# Reading a nanobody interface with O-acetyl-ADP-ribose deacetylase

The target was a bacterial O-acetyl-ADP-ribose deacetylase.

Target sequence: MAAPTVELVAGDLLKQPVDVIVNSWNRNFIPWWLLLPQGVSGAIKRHAGTAPFRELSRAGIMPLGSAVLTSAGRLHFRGIIHVAGINLCWLASEYSIRQSTRNAVQLAVQQGFCSMGIPLIGAGSGGFPAERARLLILDELAQLKLKSPILVKVVTFAPEK

Starting nanobody, numbered sequentially along the chain: QVQLVETGGGLVQPGGSLKLSCAASGSISSIIMMGWYRQAPGKQRELVATMYSNGATYSEDSVKGRFTISRDNAKNTVYLQMNSLKPEDTAVYYCNAYVRGPGLPEYWGQGTQVTVSS

The two are predicted to dock like this:
């Protein structure tokens, strides 16, 4: 049993050379076609197209902190792991951030992925302070015991200059 | 309870170097992050660099390439190596730590003055 290998990256989640990326999503309470998602989810919808979101809709209402794997659509990743990182009031919490992180990494290992990119779950539209979200994500990653190794890139958005 | 003690501040000429130390004591097994902030006169305190318990680090862009955070696990001490110092780096430098627990309790050191004379 091993903890994941963790890198902190400032940059664009969609440009990371990893097997899978994480989308910080709602609980599917509002269907994807009624939302104008922003931030990471908006970038994923624009670049991957609608296929991942059509697949995601089949999951029904997601429990807070849960994770679902879909195809990557037009993106070149092996998939996208969607996590229910915000509650029905569009708020993130220590619980949702920790559970989303744990469940996303465990799903990635279960599916045989060797690397993944994870954004600051709960920051941005979820309203959680970015520094505290980063601490929670890194602390949860440090406590994981996994049956196979995985590289986790924790990506903080930074505009490329 | 965690206690943090900074050392290594002082006066230095532009282009010079200093190495700050922050030694942690008390209930140190629960520390999940140690880091450095700085506060210049009339400015808000800003993050400089962090060291997480898994060894990951982060540095602000303004100091990246010039400042390096490192750790001696045997001494529960983090260091900030500051090279190519500029007058803009003049500030009180504070060590902080976050501890595992509800609300992520935070502890601060007393601060150490770094002055880069022009």
């Amino acid at each position: 049993m091993a903890a994941p290998t963790v890198e902190l990256v400032a940059g664009d989640l969609l440009k990371q050379p990893v097997d899978v990326i994480v989308n910080s999503w709602n609980r599917n309470f509002i269907p994807w076609w009624l939302l104008l998602p922003q931030g990471v989810s908006g970038a994923i919808k624009r670049h991957a197209g609608t296929a991942p979101f059509r697949e995601l809709s089949r999951a029904g209402i997601m429990p807070l902190g849960s994770a679902v794997l879909t195809s990557a659509g037009r993106l070149h990743f092996r998939g996208i792991i969607h996590v229910a990182g915000i509650n029905l009031c569009w708020l993130a919490s220590e619980y949702s951030i920790r559970q989303s992180t744990r469940n996303a990494v465990q799903l990635a290992v279960q599916q045989g992925f060797c690397s993944m990119g994870i954004p600051l779950i709960g920051a941005g539209s979820g309203g959680f302070p970015a520094e505290r979200a980063r601490l929670l994500i890194l602390d949860e990653l440090a406590q994981l015991k996994l049956k196979s190794p995985i590289l986790v890139k924790v990506v903080t958005f930074a505009p490329e200059k | 309870q965690v206690q943090l003690v900074e050392t290594g501040g002082g006066l230095v000429q532009p282009g010079g170097s200093l190495k700050l130390s922050c030694a942690a004591s008390g209930s140190i097994s629960s520390i999940i992050m140690m880091g450095w902030y700085r506060q210049a006169p009339g400015k808000q305190r800003e993050l400089v660099a962090t060291m997480y318990s898994n060894g990951a680090t982060y540095s602000e862009d303004s100091v990246k390439g010039r400042f390096t955070i490192s750790r001696d696990n045997a001494k529960n001490t983090v260091y900030l190596q500051m090279n190519s110092l500029k007058p803009e780096d003049t500030a009180v430098y504070y060590c902080n730590a976050y501890v595992r627990g509800p609300g992520l309790p935070e502890y601060w050191g007393q601060g150490t003055q770094v002055t880069v004379s022009s």

All structures, and every verdict on whether a change strengthened, weakened or preserved binding, were computed rather than measured.

## The CDR loops and the surface around target Leu135

Round 1 made the substitution A56F in the binder's CDR2, where Ala56 rested against Leu8 on a target strand. Predicted affinity fell sharply, and the starting design remained the incumbent, the best design so far. The variant could not be placed reliably on the target, so its contacts were unknown. A phenyl ring may have been too large for the space that a methyl group had occupied.

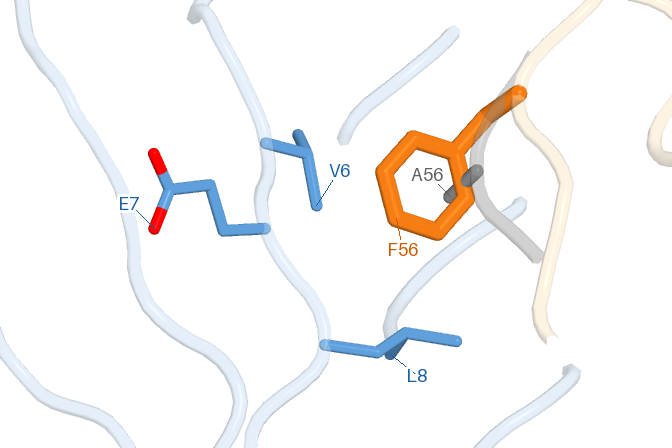
A56F beside target Val6, Glu7 and Leu8, with the old side chain in gray, the new one in orange and target residues in blue. The close-ups each come from a single predicted structure, whose polar contacts are dashed; the text counts only contacts that most of the models share.

Round 2 combined I32R in CDR1 with Y98W and G103R in CDR3. Binder Ile32 had touched target Asp139, binder Tyr98 had lain against target Leu135, and the backbone of binder Gly103 had hydrogen-bonded to target Glu94 and Arg132. The variant underperformed badly in silico and was dropped. No dependable binding arrangement emerged. Three enlarged residues could have crowded the interface, but none could be blamed individually.

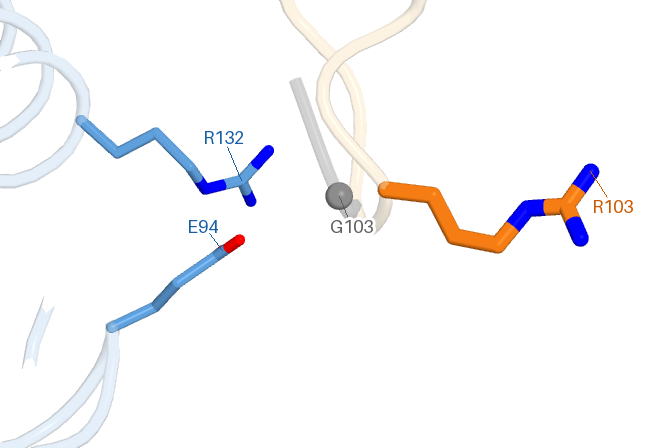
G103R near target Glu94 and Arg132, with the variant superimposed on the earlier design's pose.

In round 3, I32L alone altered the CDR1 residue lying against target Asp139. Predicted affinity fell, and isoleucine stayed. The modelled complex was too uncertain for contacts to explain the loss. Since leucine and isoleucine differ only in where they branch, the position was probably sensitive to shape.

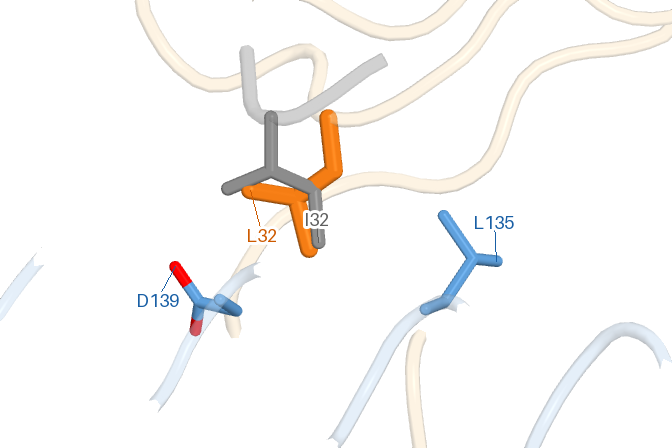
I32L beside target Leu135 and Asp139.

Round 4 introduced Y52D in CDR2, where the binder's Tyr52 nestled among target Leu8, Arg134, Leu135 and Leu138. The variant underperformed the incumbent by a wide margin in silico and had no well-defined position on the target. Aspartate might look like a partner for the arginine, but it probably gave up a broad aromatic surface while placing a charge among leucines.

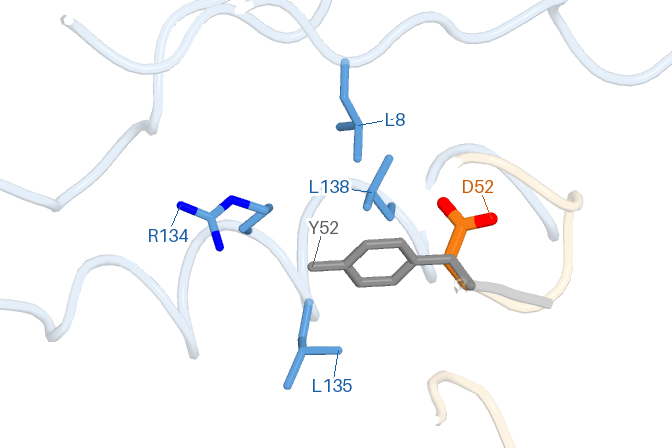
Y52D among target Leu8, Arg134, Leu135 and Leu138, overlaid on the earlier design's pose.

Round 5 tested R100H, replacing the CDR3 arginine that formed a salt bridge with target Asp139. Predicted affinity fell, so arginine was retained. The histidine's contacts could not be established. Being shorter and mostly uncharged at neutral pH, it was unlikely to reproduce the ion pair.

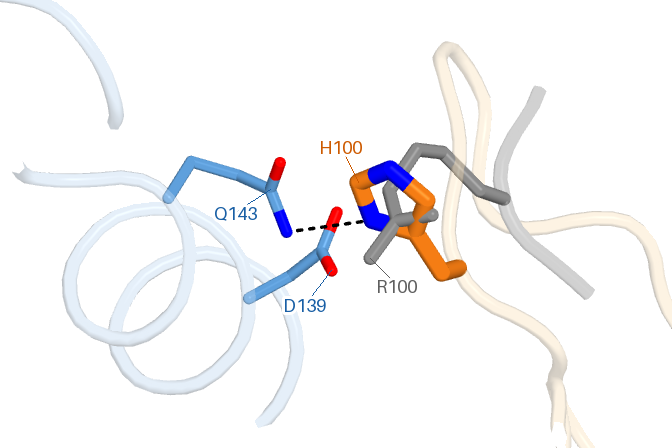
R100H near target Asp139 and Gln143.

Round 6 returned to the binder's Ile32, next to target Asp139, with I32Y. The result was a steep fall in predicted affinity, and the substitution was discarded. No trustworthy model of the complex resulted, though a wide, rigid ring plausibly fitted poorly against the target helix.

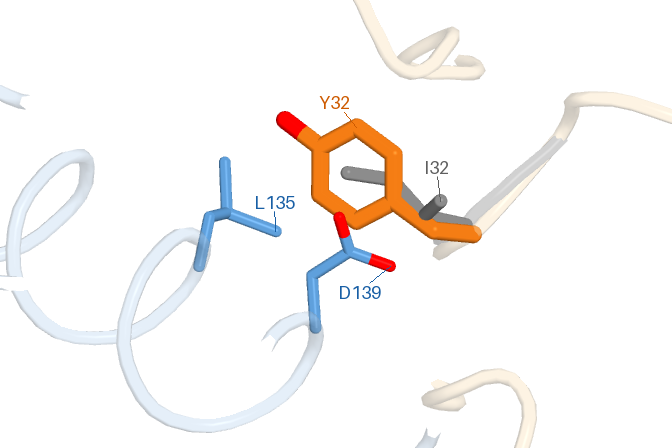
I32Y beside target Leu135 and Asp139, overlaid on the earlier design's pose.

Round 7 made L104Y in CDR3, where the binder's Leu104 sat against target Arg132, Leu135 and Leu136. In silico, the variant greatly underperformed the incumbent, and its placement was uncertain. Tyrosine brought both a ring and a polar hydroxyl to a largely nonpolar contact, and this round could not separate their effects.

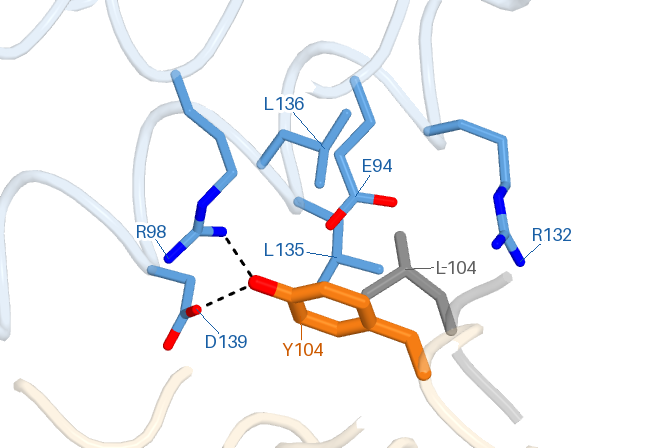
L104Y with target Glu94, Arg98, Arg132, Leu135, Leu136 and Asp139.

Round 8 joined I32Q, Y52K and L104V, one substitution in each CDR. The old residues had respectively touched target Asp139, the patch between target Leu8 and Leu138, and target Arg132, Leu135 and Leu136. Predicted affinity fell far below that of the starting design, which remained the incumbent. The variant found no convincing fit. Lost nonpolar contact was a reasonable explanation, although each substitution's share was unknown.

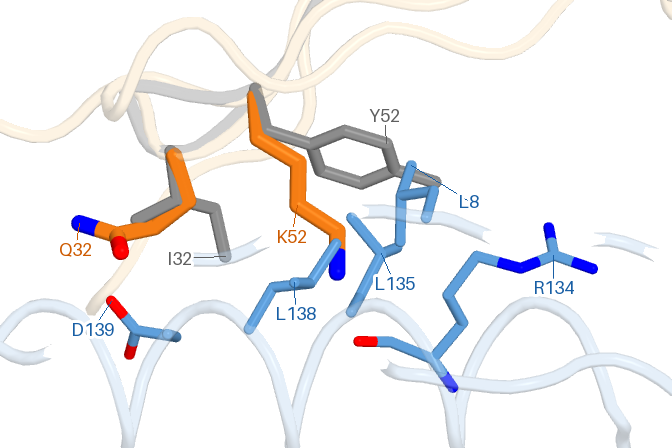
Y52K and I32Q with target Leu8, Arg134, Leu135, Leu138 and Asp139, overlaid on the earlier design's pose.

Round 9 combined Y58V in CDR2 with Y98L and R100H in CDR3. Binder Tyr58 had grazed target Leu8, binder Tyr98 had contacted target Leu135, and binder Arg100 had paired with target Asp139. Predicted affinity held roughly level, and the incumbent stayed.

The nanobody, however, now sat differently. Its Leu98 met target Arg58 and Ala59, while its Val58 had no consistent partner. Its His100 lay against target Val68, Leu69 and Leu107 and hydrogen-bonded to the backbone of that Leu69. The near tie therefore reflected another interface and did not show that the original site tolerated these substitutions.

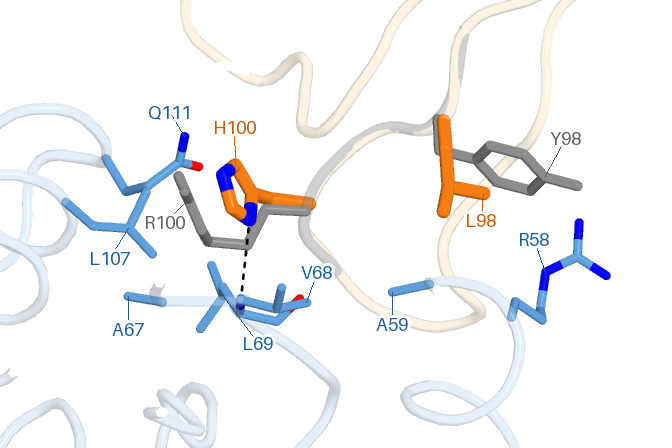
R100H and Y98L near target Arg58, Ala59, Val68, Leu69 and Leu107, with the old binder superimposed on the new pose.

## CDR2 and the patch near target Ala142

Round 10 made S53V, changing a CDR2 serine that had no persistent contact with the target. The variant outperformed the starting design in silico and became the incumbent. The new valine only brushed target Asp139 and Ala142, too lightly to explain the gain with any certainty. Its branched side chain may also have helped to steady the loop.

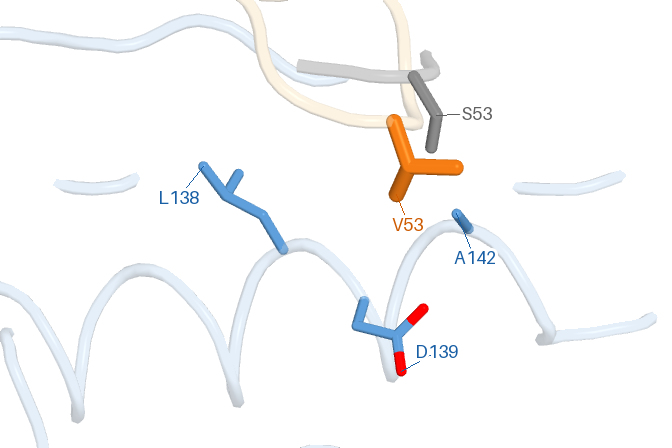
S53V near target Leu138, Asp139 and Ala142.

Round 11 added N54I next door, where the binder's Asn54 had made only glancing contact with target Val6, Leu138 and Ala142. Predicted affinity rose, and Ile54 joined Val53 in the incumbent. The isoleucine settled against Val6 on a target strand and Leu141 and Ala142 on a target helix. These side chains offer an amide no hydrogen-bonding partners, so a hydrocarbon probably matched them better and shielded them from water.

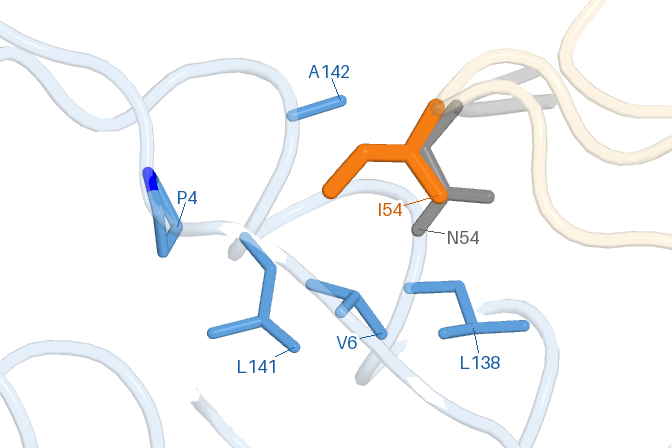
N54I with target Pro4, Val6, Leu138, Leu141 and Ala142.

## Along the target helix from Arg132 to Asp139

Round 12 tried L104Y on the new incumbent, whose Leu104 touched target Arg132, Leu135 and Leu136 and made a backbone hydrogen bond to that arginine. Predicted affinity fell steeply, and leucine was kept.

This time the contacts could be read. Binder Tyr104 hydrogen-bonded to target Arg98 and Asp139 and lay against target Leu135, Leu136 and Asp139, but it no longer engaged target Arg132. Binder Gly103 lost its backbone hydrogen bond to target Glu94. Meanwhile, binder Tyr52 gained a hydrogen bond to target Arg134, and binder Arg100 no longer sat near the like charge of target Arg98. Several of these changes looked attractive, yet satisfying the hydroxyl may have drawn CDR3 out of a better position. New hydrogen bonds need not bring a net gain, because they replace bonds to water.

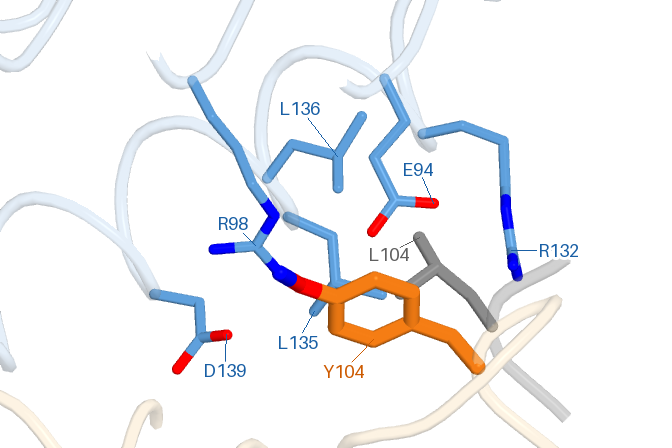
L104Y among target Glu94, Arg98, Arg132, Leu135, Leu136 and Asp139.

In round 13, Y52N replaced the binder ring that still lay against target Leu8, Arg134, Leu135 and Leu138. The variant underperformed severely in silico and was set aside, with no reliable bound structure. Asparagine is neutral, so the earlier loss with aspartate was probably not due to charge alone. The missing tyrosine was the common factor.

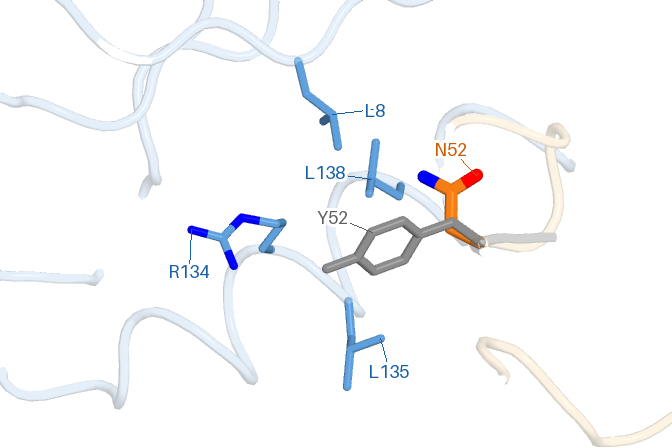
Y52N with target Leu8, Arg134, Leu135 and Leu138, overlaid on the earlier design's pose.

Round 14 brought together I32M, A56V and L104F. Binder Ile32 had touched target Asp139, binder Ala56 had touched target Leu8, and binder Leu104 had met target Arg132, Leu135 and Leu136, with a backbone hydrogen bond to the arginine. The combination outperformed the incumbent in silico, and all three substitutions were carried forward.

Each new side chain reached more of the surface. Binder Met32 lay across target Leu135, Leu136 and Asp139, and binder Val56 met target Val6 as well as Leu8. Binder Phe104 kept the leucine's neighbors, though not its hydrogen bond, and added target Glu94 and Phe128. Elsewhere, binder Tyr52 gained a hydrogen bond to target Arg134 and lost touch with target Leu8, while binder Gly103 lost its bond to target Glu94.

Broader nonpolar contact was the likely benefit, but this round could not divide the credit. Valine may have fitted at binder position 56 where phenylalanine had been too bulky. The acceptance of phenylalanine at binder position 104 suggested that tyrosine's difficulty there lay in its hydroxyl, although the accompanying substitutions made the comparison imperfect.

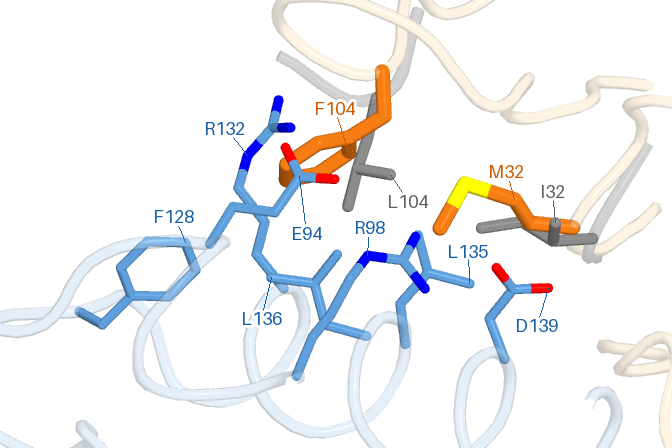
L104F and I32M with target Glu94, Arg98, Phe128, Arg132, Leu135, Leu136 and Asp139.

## Binder side chains around target Leu135 and Leu136

Round 15 combined M32I and M33L in CDR1 with Y52L in CDR2. All three old residues had touched target Leu135. Binder Met32 had also reached target Leu136 and Asp139, and binder Tyr52 had contacted target Leu138 and hydrogen-bonded to target Arg134. Predicted affinity fell heavily, leaving the incumbent in place. The new contacts could not be assigned, but since every replacement was nonpolar, hydrophobicity without a suitable shape seemed insufficient.

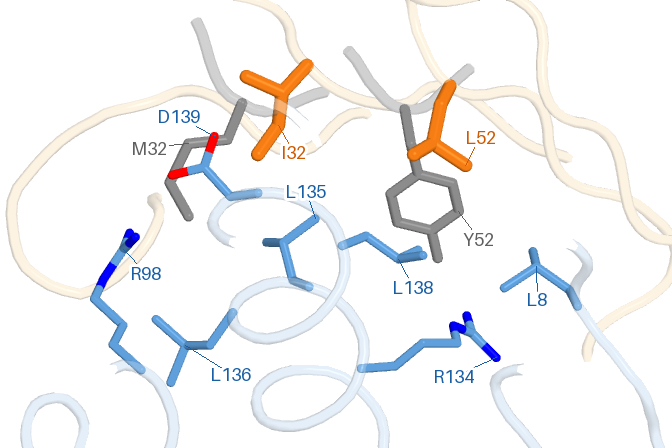
Y52L and M32I with target Leu8, Arg98, Arg134, Leu135, Leu136, Leu138 and Asp139.

Round 16 made M32I alone, restoring the original residue where the binder's methionine spanned target Leu135, Leu136 and Asp139. The reversion underperformed by a large margin in silico, so methionine stayed. Isoleucine still touched target Leu135 and Asp139 but missed Leu136, and binder Phe104 lost contact with target Phe128.

This isolated one part of round 14 and showed that binder Met32 mattered to the prediction in this background. Its long, flexible side chain probably reached along the helix and may have helped to position CDR3.

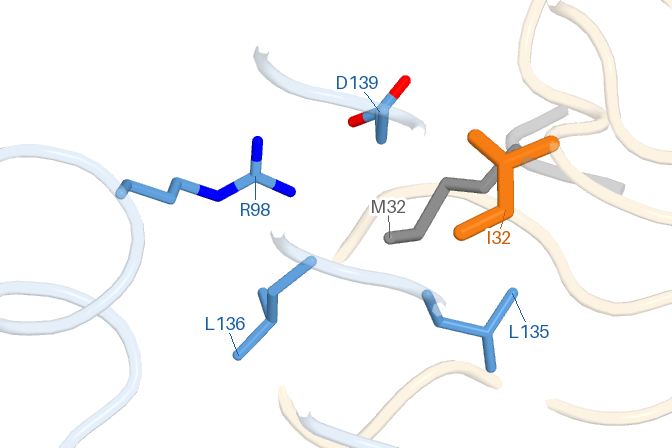
M32I beside target Arg98, Leu135, Leu136 and Asp139.

Round 17 tested Y52R, replacing the binder tyrosine that hydrogen-bonded to target Arg134 and leaned on target Leu135 and Leu138. A large fall in predicted affinity followed, and tyrosine was retained. The bound arrangement was unresolved. Repulsion from target Arg134 may have contributed, but the loss of the ring better accounted for acidic, neutral and basic replacements all faring poorly.

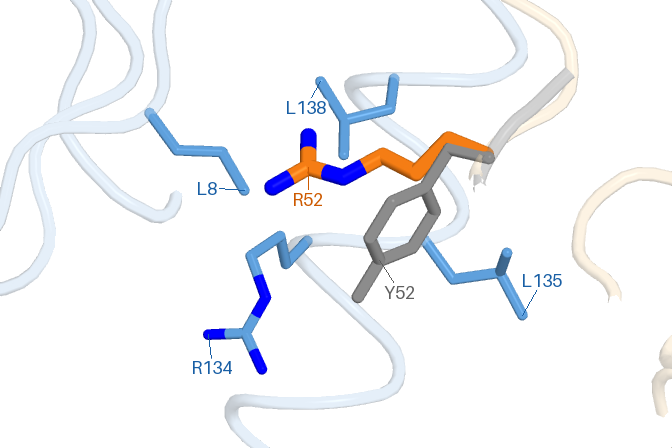
Y52R with target Leu8, Arg134, Leu135 and Leu138, overlaid on the earlier design's pose.

Round 18 combined Y52T, R100W and F104L. Binder Tyr52 had engaged target Arg134, Leu135 and Leu138, and binder Arg100 had formed its salt bridge with target Asp139 while lying near target Arg98. Binder Phe104 had touched target Glu94, Phe128, Arg132, Leu135 and Leu136. In silico, the variant underperformed the incumbent drastically, and it could not be positioned with any assurance. Removing two fitted rings and an ion pair probably cost too much, though the individual effects were inseparable.

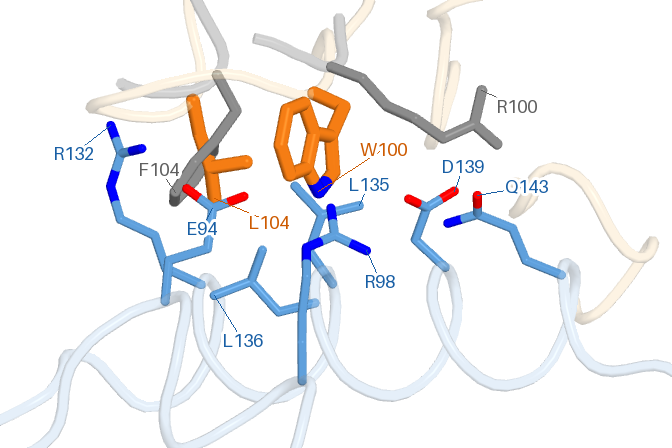
F104L and R100W with target Glu94, Arg98, Arg132, Leu135, Leu136, Asp139 and Gln143, overlaid on the earlier design's pose.

## The whole interface

The best design overall came from round 14 and carried I32M, S53V, N54I, A56V and L104F. It far outperformed the starting nanobody in silico, and its interface was predicted with confidence.

Final sequence: QVQLVETGGGLVQPGGSLKLSCAASGSISSIMMMGWYRQAPGKQRELVATMYVIGVTYSEDSVKGRFTISRDNAKNTVYLQMNSLKPEDTAVYYCNAYVRGPGFPEYWGQGTQVTVSS

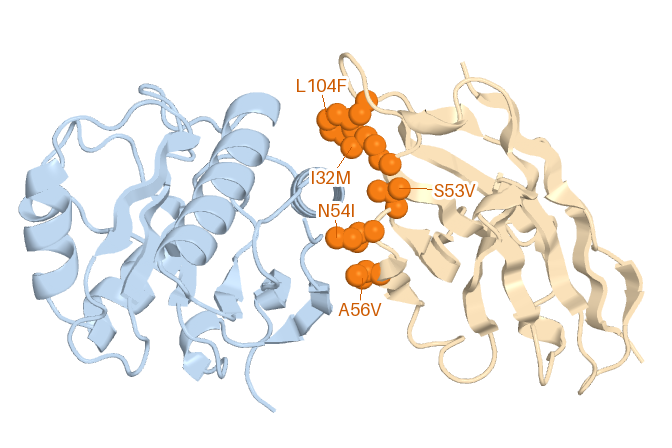
The final complex, with the target in pale blue, the binder in pale orange and the side chains that differ from the start as orange spheres.

The predictions favored a binder that surrounded target Leu135 with closely fitting nonpolar and aromatic side chains, supplied by its Met32, Met33, Tyr52, Tyr98 and Phe104. The clearest preferences were for flexible methionine at binder position 32 and for tyrosine at 52, where every replacement fared much worse. Binder positions 33 and 98 were never changed alone, so their needs were less certain. Binder position 104 appeared to suit a large, wholly nonpolar residue, and position 100 an arginine able to pair with target Asp139, despite the nearby target Arg98.

The predictions also favored branched aliphatic residues in CDR2. Binder Ile54 covered target Val6, Leu141 and Ala142, and binder Val53 helped while making little contact. Binder Val56 met target Val6 and Leu8, although it was introduced only in combination.

On the binder, the predictions argued against a bulky ring at 32 or 56, branched side chains at 32, loss of the tyrosine at 52, histidine at 100 for this site, and tyrosine at 104. Overall, they favored extending nonpolar contact while keeping the central tyrosine and the salt bridge in place.